The target is the mercuric resistance operon regulatory protein.

Target sequence: MTGMTIAGLAREGDVGVETIRYYQRRGLLDTPDRPINSGSGGGIRRYGPEDVRRLRFIRSAQGAGFTLEQIGELLALDATDDRARARELASERITVLDAKIEELERVRASLRHLAHECGNGSAGPCPILAAFDHA

Starting antibody Fv, numbered sequentially along each chain: VH: EVQLVQSGAEVKKPGSSVKVSCKASGYAFSYYAISWVRQAPGQGLEWMGVIAPGYDRTNYAQKFQGRVTITADESTSTAYMELSSLRSEDTAVYYCARYKLFGPRNLDYWGQGTLVTVSS VL: NFMLTQPHSVSESPGKTVTISCTRSSGSFGKNPAQWYQQRPGSAPTTVIYENNQRPSGVPDRFSGSIDSSSNSASLTISGLKTEDEADYYCQSHDSSTSSLVFGGGTKLTVL

Predicted starting complex, target first:
């Protein structure tokens, strides 16, 4: 059996080795045993395609804003076909994202207004610069 | 070393229940699902269900829904399978076996098996 | 909701090569890979192939696995047969629609 080193896994997952070790400490990735070789000292831990798939899943879910605890639960739901719980977690995440989208839309509208006022050439300082010039 | 050690053989009467234990050692118990698979004499392997121990979530084969209950105790690293309303066709060897959560459905380690005999 | 069909038995002489087939009635092994288990009499099964063609540590390289999408089948090939290879062999796959495991009916390998 052949496998990749932790550095190879990091490359496949587009993360640093420290991120992999962090996920291992958090219980999201397993730490495989070192292989035992006759005639040599302890071997190097090896990782397979399933570790790459799992690492990529963790990264994608984290990018969607799931906490590491929620990601651990999602990984377990794959085995138990609990679609209702998976939908509940996704729905909670969507609610948070919708609120953030509304907030970002308000910020975008405010910046559009300030940019319009700055471009109309009113006397005095540009409103965009003034909005941030109080620190 | 990874080990799954099951409780001993049981002789049961029809209509009763049996609870088989599966004690895990040598690995992080909650990183793996525990499946239960049975084998009637001279027959093939039949999947019964699975538990994700760290999350107390289960999935049962439709054939056993309502009769099987799979549980786990993280503090003792032990999974349990209870089958109720026993019939003579439930006579089988019952195995526990693990596979990595969110991984290949490879049952890479199996318990030694527990013979359950249902007879009057 | 699919079946895995295996021949009931196969036989071959020591030193020769045998192939055990496993035909899937629906879905594909590309999407839900095959696992192969060896079971000697009185013993629990042990994995000889997983993920269609992967060999666990400790399994001899004379065991190999493959799939054929045109026939929707998986194959376990054992070369250089030894008498110790005499066992029952089961293929297994995942039913992703129900998250359940499905086993083939098993194949008895006799080494003459």
């Amino acid at each position: 059996m052949t496998g990749m080193t932790i550095a190879g896994l990091a490359r496949e997952g587009d993360v640093g080795v420290e991120t992999i070790r962090y996920y291992q400490r958090r219980g999201l990735l397993d730490t495989p045993d070192r292989p035992i070789n006759s005639g040599s000292g302890g071997g190097i831990r090896r990782y397979g395609p399933e570790d790459v798939r799992r690492l990529r899943f963790i990264r994608s879910a984290q990018g969607a804003g799931f906490t590491l605890e929620q990601i651990g639960e999602l990984l377990a739901l794959d085995a138990t076909d609990d679609r209702a719980r998976a939908r509940e977690l996704a729905s909670e995440r969507i609610t948070v994202l919708d609120a953030k989208i509304e907030e970002l839309e308000r910020v975008r509208a405010s910046l559009r207004h300030l940019a319009h006022e700055c471009g109309n050439g009113s006397a005095g300082p540009c409103p965009i610069l003034a909005a941030f010039d109080h620190a | 070393e990874v080990q799954l050690v099951q409780s001993g053989a049981e002789v049961k009467k029809p209509g009763s229940s049996v609870k088989v234990s599966c004690k895990a050692s040598g690995y992080a118990f909650s990183y793996y699902a525990i499946s239960w698979v049975r084998q009637a004499p001279g027959q093939g392997l039949e999947w019964m269900g699975v538990i994700a121990p760290g999350y107390d979530r289960t999935n049962y084969a439709q054939k056993f829904q309502g009769r099987v209950t799979i549980t786990a105790d993280e503090s003792t690293s032990t999974a349990y399978m209870e089958l109720s309303s026993l019939r003579s066709e439930d006579t089988a060897v019952y195995y526990c076996a693990r596979y990595k959560l969110f991984g290949p459905r490879n049952l890479d380690y199996w318990g030694q098996g527990t013979l359950v005999t249902v007879s009057s | 909701n699919f079946m895995l069909t295996q021949p009931h038995s196969v036989s071959e002489s020591p030193g020769k090569t045998v192939t055990i087939s496993c035909t899937r009635s629906s879905g594909s092994f590309g999407k839900n890979p095959a696992q192969w288990y060896q079971q000697r009499p009185g013993s629990a099964p042990t994995t000889v192939i997983y993920e269609n063609n992967q060999r666990p540590s400790g399994v001899p390289d004379r065991f190999s696995g493959s799939i054929d999408s045109s026939s929707n089948s998986a194959s376990l090939t054992i070369s250089g047969l030894k008498t110790e290879d005499e066992a029952d062999y089961y293929c297994q796959s995942h039913d992703s629609s129900t998250s359940s495991l499905v086993f083939g009916g098993g194949t008895k390998l006799t080494v003459l």

All structures and outcomes here are computed predictions, and none has been confirmed by experiment.

The first design swaps Y to N at position H:31 and Y to S at position H:55 (H: and L: mark the antibody's heavy and light chains, and target residues have no prefix). It ranks worse than the start, which remains the parent sequence. In the parent, H:Y31 lies against G27 and D30, while H:Y55 covers G72, E73 and A76 and hydrogen-bonds to the G72 backbone. The variant has no reliable docked structure, so the loss of two broad aromatic surfaces is only a plausible explanation.

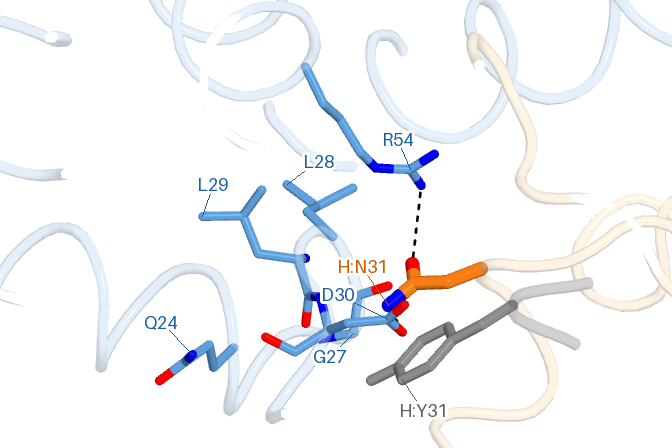
Y to N at H:31 near G27, D30 and R54, with the old side chain gray, the new one orange and target residues blue. Throughout, dashed lines are the polar contacts of just the one model drawn; the text follows the consensus of the predictions, so the two can differ.

Combining Y to R at position H:32 with Y to K at position H:55 is predicted to be damaging. H:Y32 hydrogen-bonds to D30, and one might expect positive charges to suit D30 and E73. The model cannot place this variant with confidence, however, so there is no evidence that either salt bridge forms.

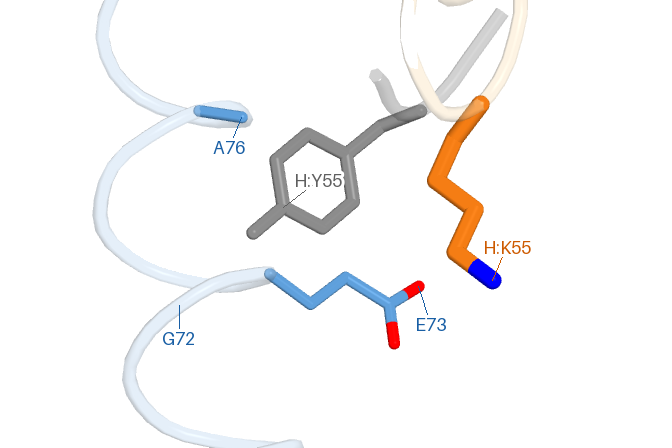
Y to K at H:55, laid onto the parent's pose beside G72, E73 and A76.

The next design pairs N to Y at position H:59 with F to W at position H:102, and ranks worse. H:N59 rests on T80, and H:F102 sits among R53, R54, F57, L75 and D78. Both replacements are bulkier, but the binding mode is too uncertain to show whether either crowds its site.

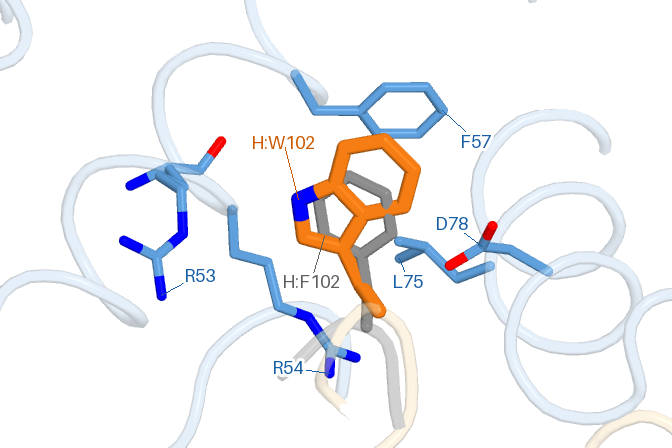
F to W at H:102 among R53, R54, F57, L75 and D78.

With N to Y at position H:59 and F to L at position H:102, the design again falls below the parent sequence. Leucine stays hydrophobic but gives up the flat ring that meets F57 and L75. No dependable pose emerges, and the H:59 swap shared with the previous design could account for both results.

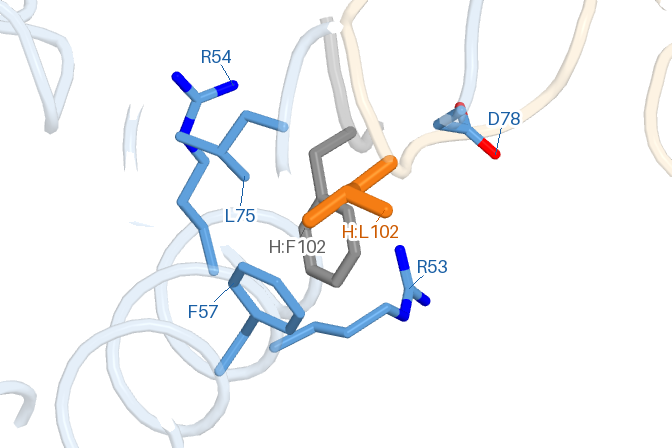
F to L at H:102, surrounded by R53, R54, F57, L75 and D78.

T to V at position H:58 is predicted to be tolerated, with no real change in rank. Either side chain only grazes T80, so the hydroxyl seems to matter little. The swap is not kept.

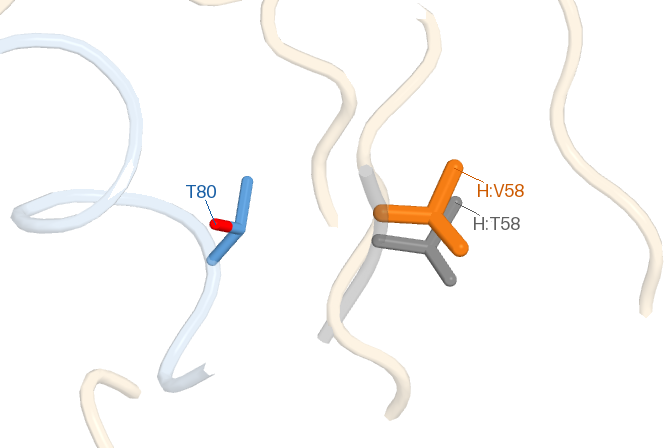
T to V at H:58 next to T80.

Y to K at position H:55 together with Y to E at position H:99 ranks worse. In the parent, these rings touch small residues, H:Y55 at G72 and A76 and H:Y99 at A79. Charged groups may suit such surfaces poorly, though the variant gives no trustworthy complex in which to check.

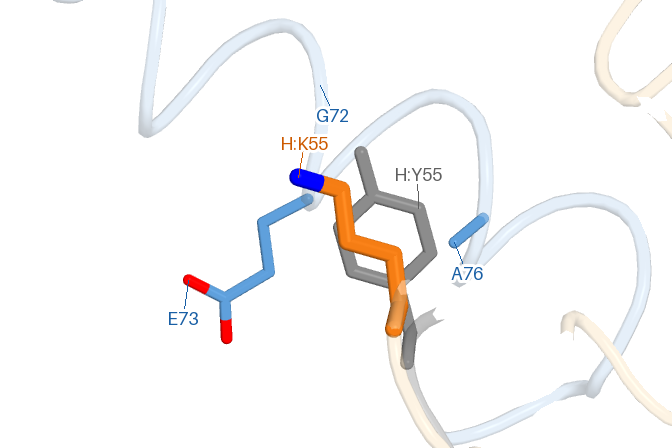
Y to K at H:55 with G72, E73 and A76.

Swapping L to G at position H:101, in CDR-H3, is predicted to be advantageous and gives a new parent sequence. The leucine touches A76 and bonds to R54 through its backbone, whereas the glycine merely brushes E50. Nearby, CDR-H1 readjusts: H:A28 meets G27, H:Y31 trades D30 for G72, and H:Y32 gains a hydrogen bond to the D30 backbone. A smaller, more flexible residue may let the neighboring loop settle more favorably.

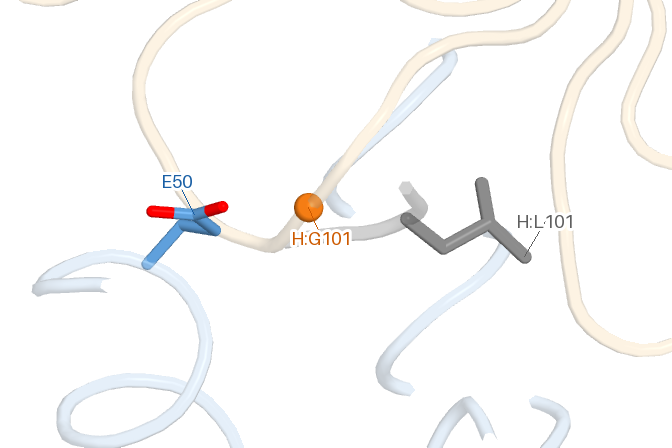
L to G at H:101 near E50, with the old binder laid onto the new pose.

On that background, P to S at position H:104 ranks better and is carried forward. The proline leans on R53, while the serine only skims E50 and R53, and H:Y55 and H:R57 lose some packing. The contacts do not explain the gain, although releasing proline's backbone constraint is one possibility.

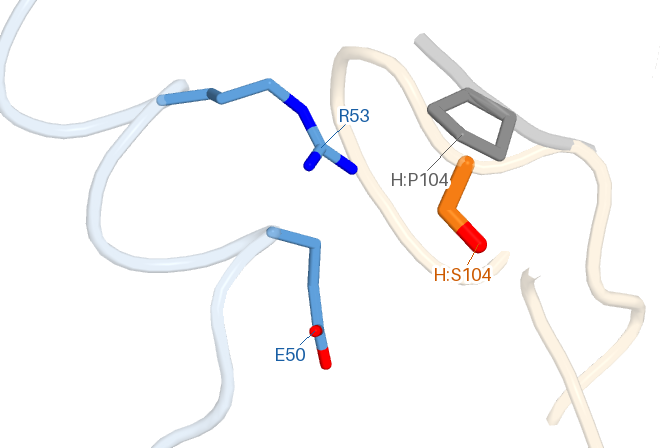
P to S at H:104 beside E50 and R53.

Y to E at position H:31 is predicted to be damaging. The tyrosine now spans G27, L28 and G72, with its backbone bonded to R54. Glutamate keeps only G27, and the adjacent H:Y32 loses a hydrogen bond to D30. This single swap suggests that the ring is useful for bridging the target's loop and helix, and it stays.

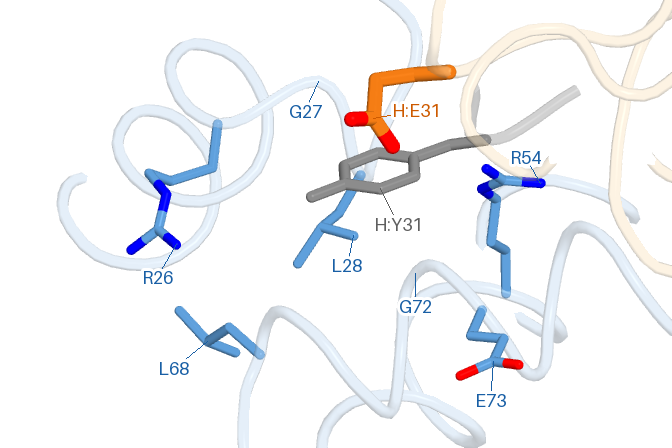
Y to E at H:31 with G27, L28, R54 and G72.

Tested alone, F to W at position H:102 ranks worse than the parent sequence. Tryptophan retains F57, L75 and D78 and adds a hydrogen bond from its backbone to D78, but loses the packing against R54. The site appears to fit the smaller ring better, so phenylalanine is retained.

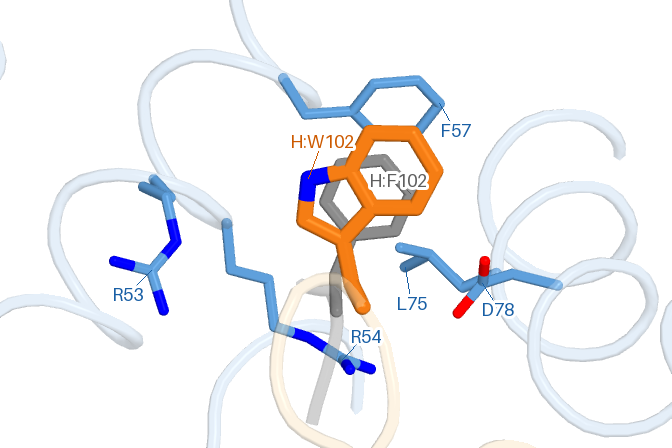
F to W at H:102 with R54, F57, L75 and D78.

A design with A to T at position H:28 and Y to L at position H:55 ranks far better and becomes the parent sequence. H:A28 sits against G27, while threonine makes only glancing contact with R26 and G27. At H:55, leucine gives up a hydrogen bond to the E73 backbone, keeps the packing on E73 and reaches L77. Elsewhere, H:Y31 picks up E69 and H:K100 forms a salt bridge with D30. The hydrophobic pairing of two leucines is an attractive explanation, but neither swap is tested alone, so the credit belongs to the pair.

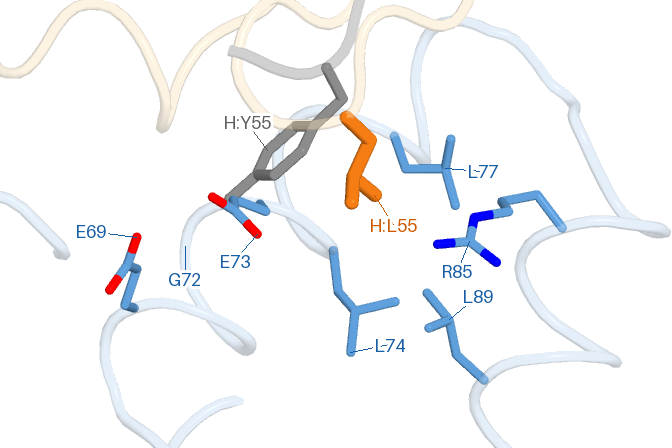
Y to L at H:55 near G72, E73, L77 and R85.

In the light chain, S to D at position L:57 leaves the ranking about where it is and is not adopted. Serine is just within reach of D33, and aspartate of P32 and R46. The position seems too peripheral for the new charge to count.

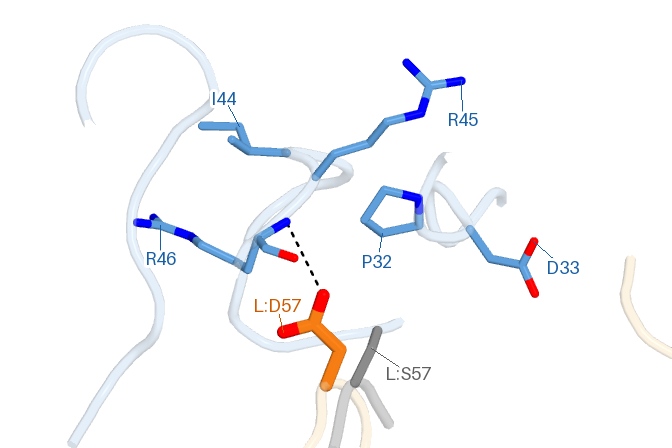
S to D at L:57 near P32, D33 and R46.

T to Y at position H:28 is predicted to be tolerated, ranking about level with the parent sequence. The tyrosine lies along R26 and G27 and hydrogen-bonds to the R25 backbone, where threonine hardly makes contact. These additions bring no net benefit, for reasons the contacts leave unclear, and H:T28 remains.

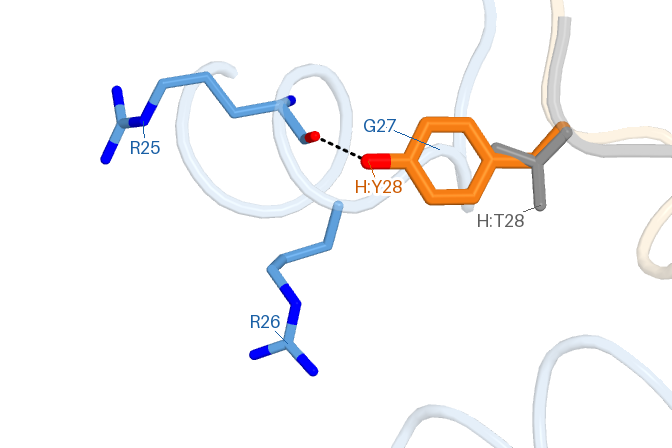
T to Y at H:28 alongside R25, R26 and G27.

Swapping L to Q at position H:55 and R to Y at position H:57 ranks far worse. Glutamine still touches E73 and L77 and even hydrogen-bonds to E73 and R85. Tyrosine keeps L77, but loses R85 and replaces the arginine's salt bridge to D82 with simple packing. The cost may come from the lost charge pair, from a polar amide beside L77, or from both.

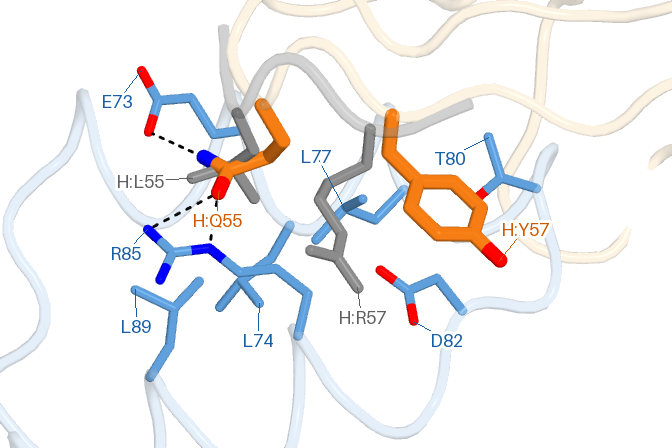
L to Q at H:55 and R to Y at H:57 with E73, L77, D82 and R85.

A to L at position H:33 is predicted to be severely damaging. Alanine scarcely reaches A76 and A79, and leucine presses against both. Meanwhile H:V50 loses T80, H:A52 loses A76, and H:Y32 bonds to the backbone of D30 instead of its side chain. The added bulk probably acts as a wedge, holding its neighbors away from the helix.

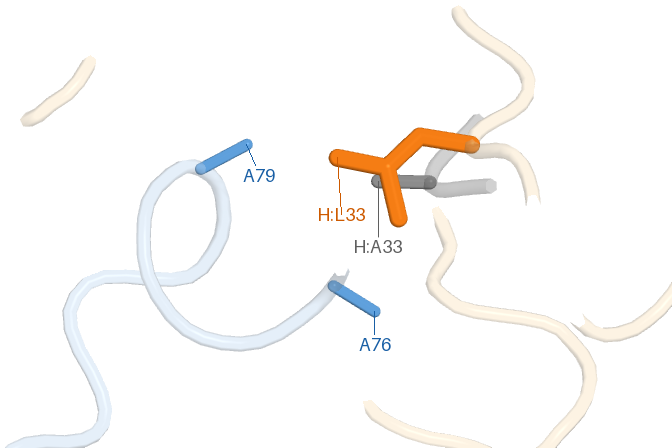
A to L at H:33 facing A76 and A79.

The best design overall ranks far better than the start and has a confidently predicted interface. It carries A to T at position H:28, Y to L at position H:55, L to G at position H:101 and P to S at position H:104.

Final sequence: VH: EVQLVQSGAEVKKPGSSVKVSCKASGYTFSYYAISWVRQAPGQGLEWMGVIAPGLDRTNYAQKFQGRVTITADESTSTAYMELSSLRSEDTAVYYCARYKGFGSRNLDYWGQGTLVTVSS VL: NFMLTQPHSVSESPGKTVTISCTRSSGSFGKNPAQWYQQRPGSAPTTVIYENNQRPSGVPDRFSGSIDSSSNSASLTISGLKTEDEADYYCQSHDSSTSSLVFGGGTKLTVL

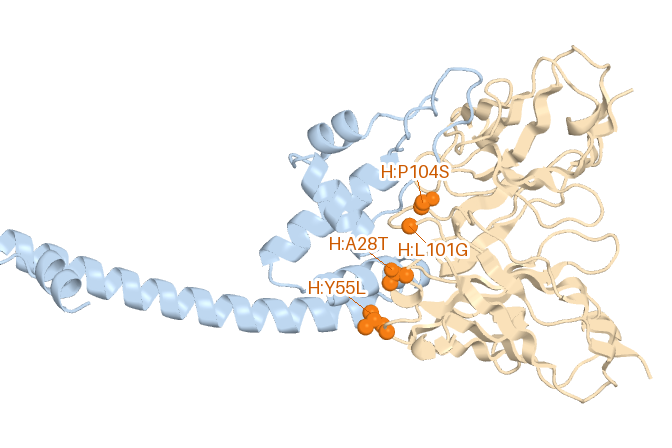
The whole final complex, with the target pale blue, the binder pale orange and side chains that differ from the start as orange spheres.

Against this target, the predictions favor heavy-chain packing supported by charge pairs. The packing calls for phenylalanine at H:102 against R54, F57 and L75, tyrosine at H:31 across G27, L28 and G72, and leucine at H:55 beside L77, the last supported only in combination with H:T28. The target's aspartates take basic or hydrogen-bonding partners in the final model: H:Y32, H:R98 and H:K100 at D30, H:R105 at D78 and D81, and H:R57 at D82. Small residues are preferred at H:33 and H:101, and serine over proline at H:104, while H:28, H:58 and L:57 tolerate the swaps tried.

The predictions argue against extra bulk at H:33 or H:102 and an acid at H:31. On the evidence of paired swaps only, they also disfavor serine, lysine or glutamine at H:55 and the loss of H:R57. An added contact or hydrogen bond is not expected to help if it costs the surrounding residues their fit.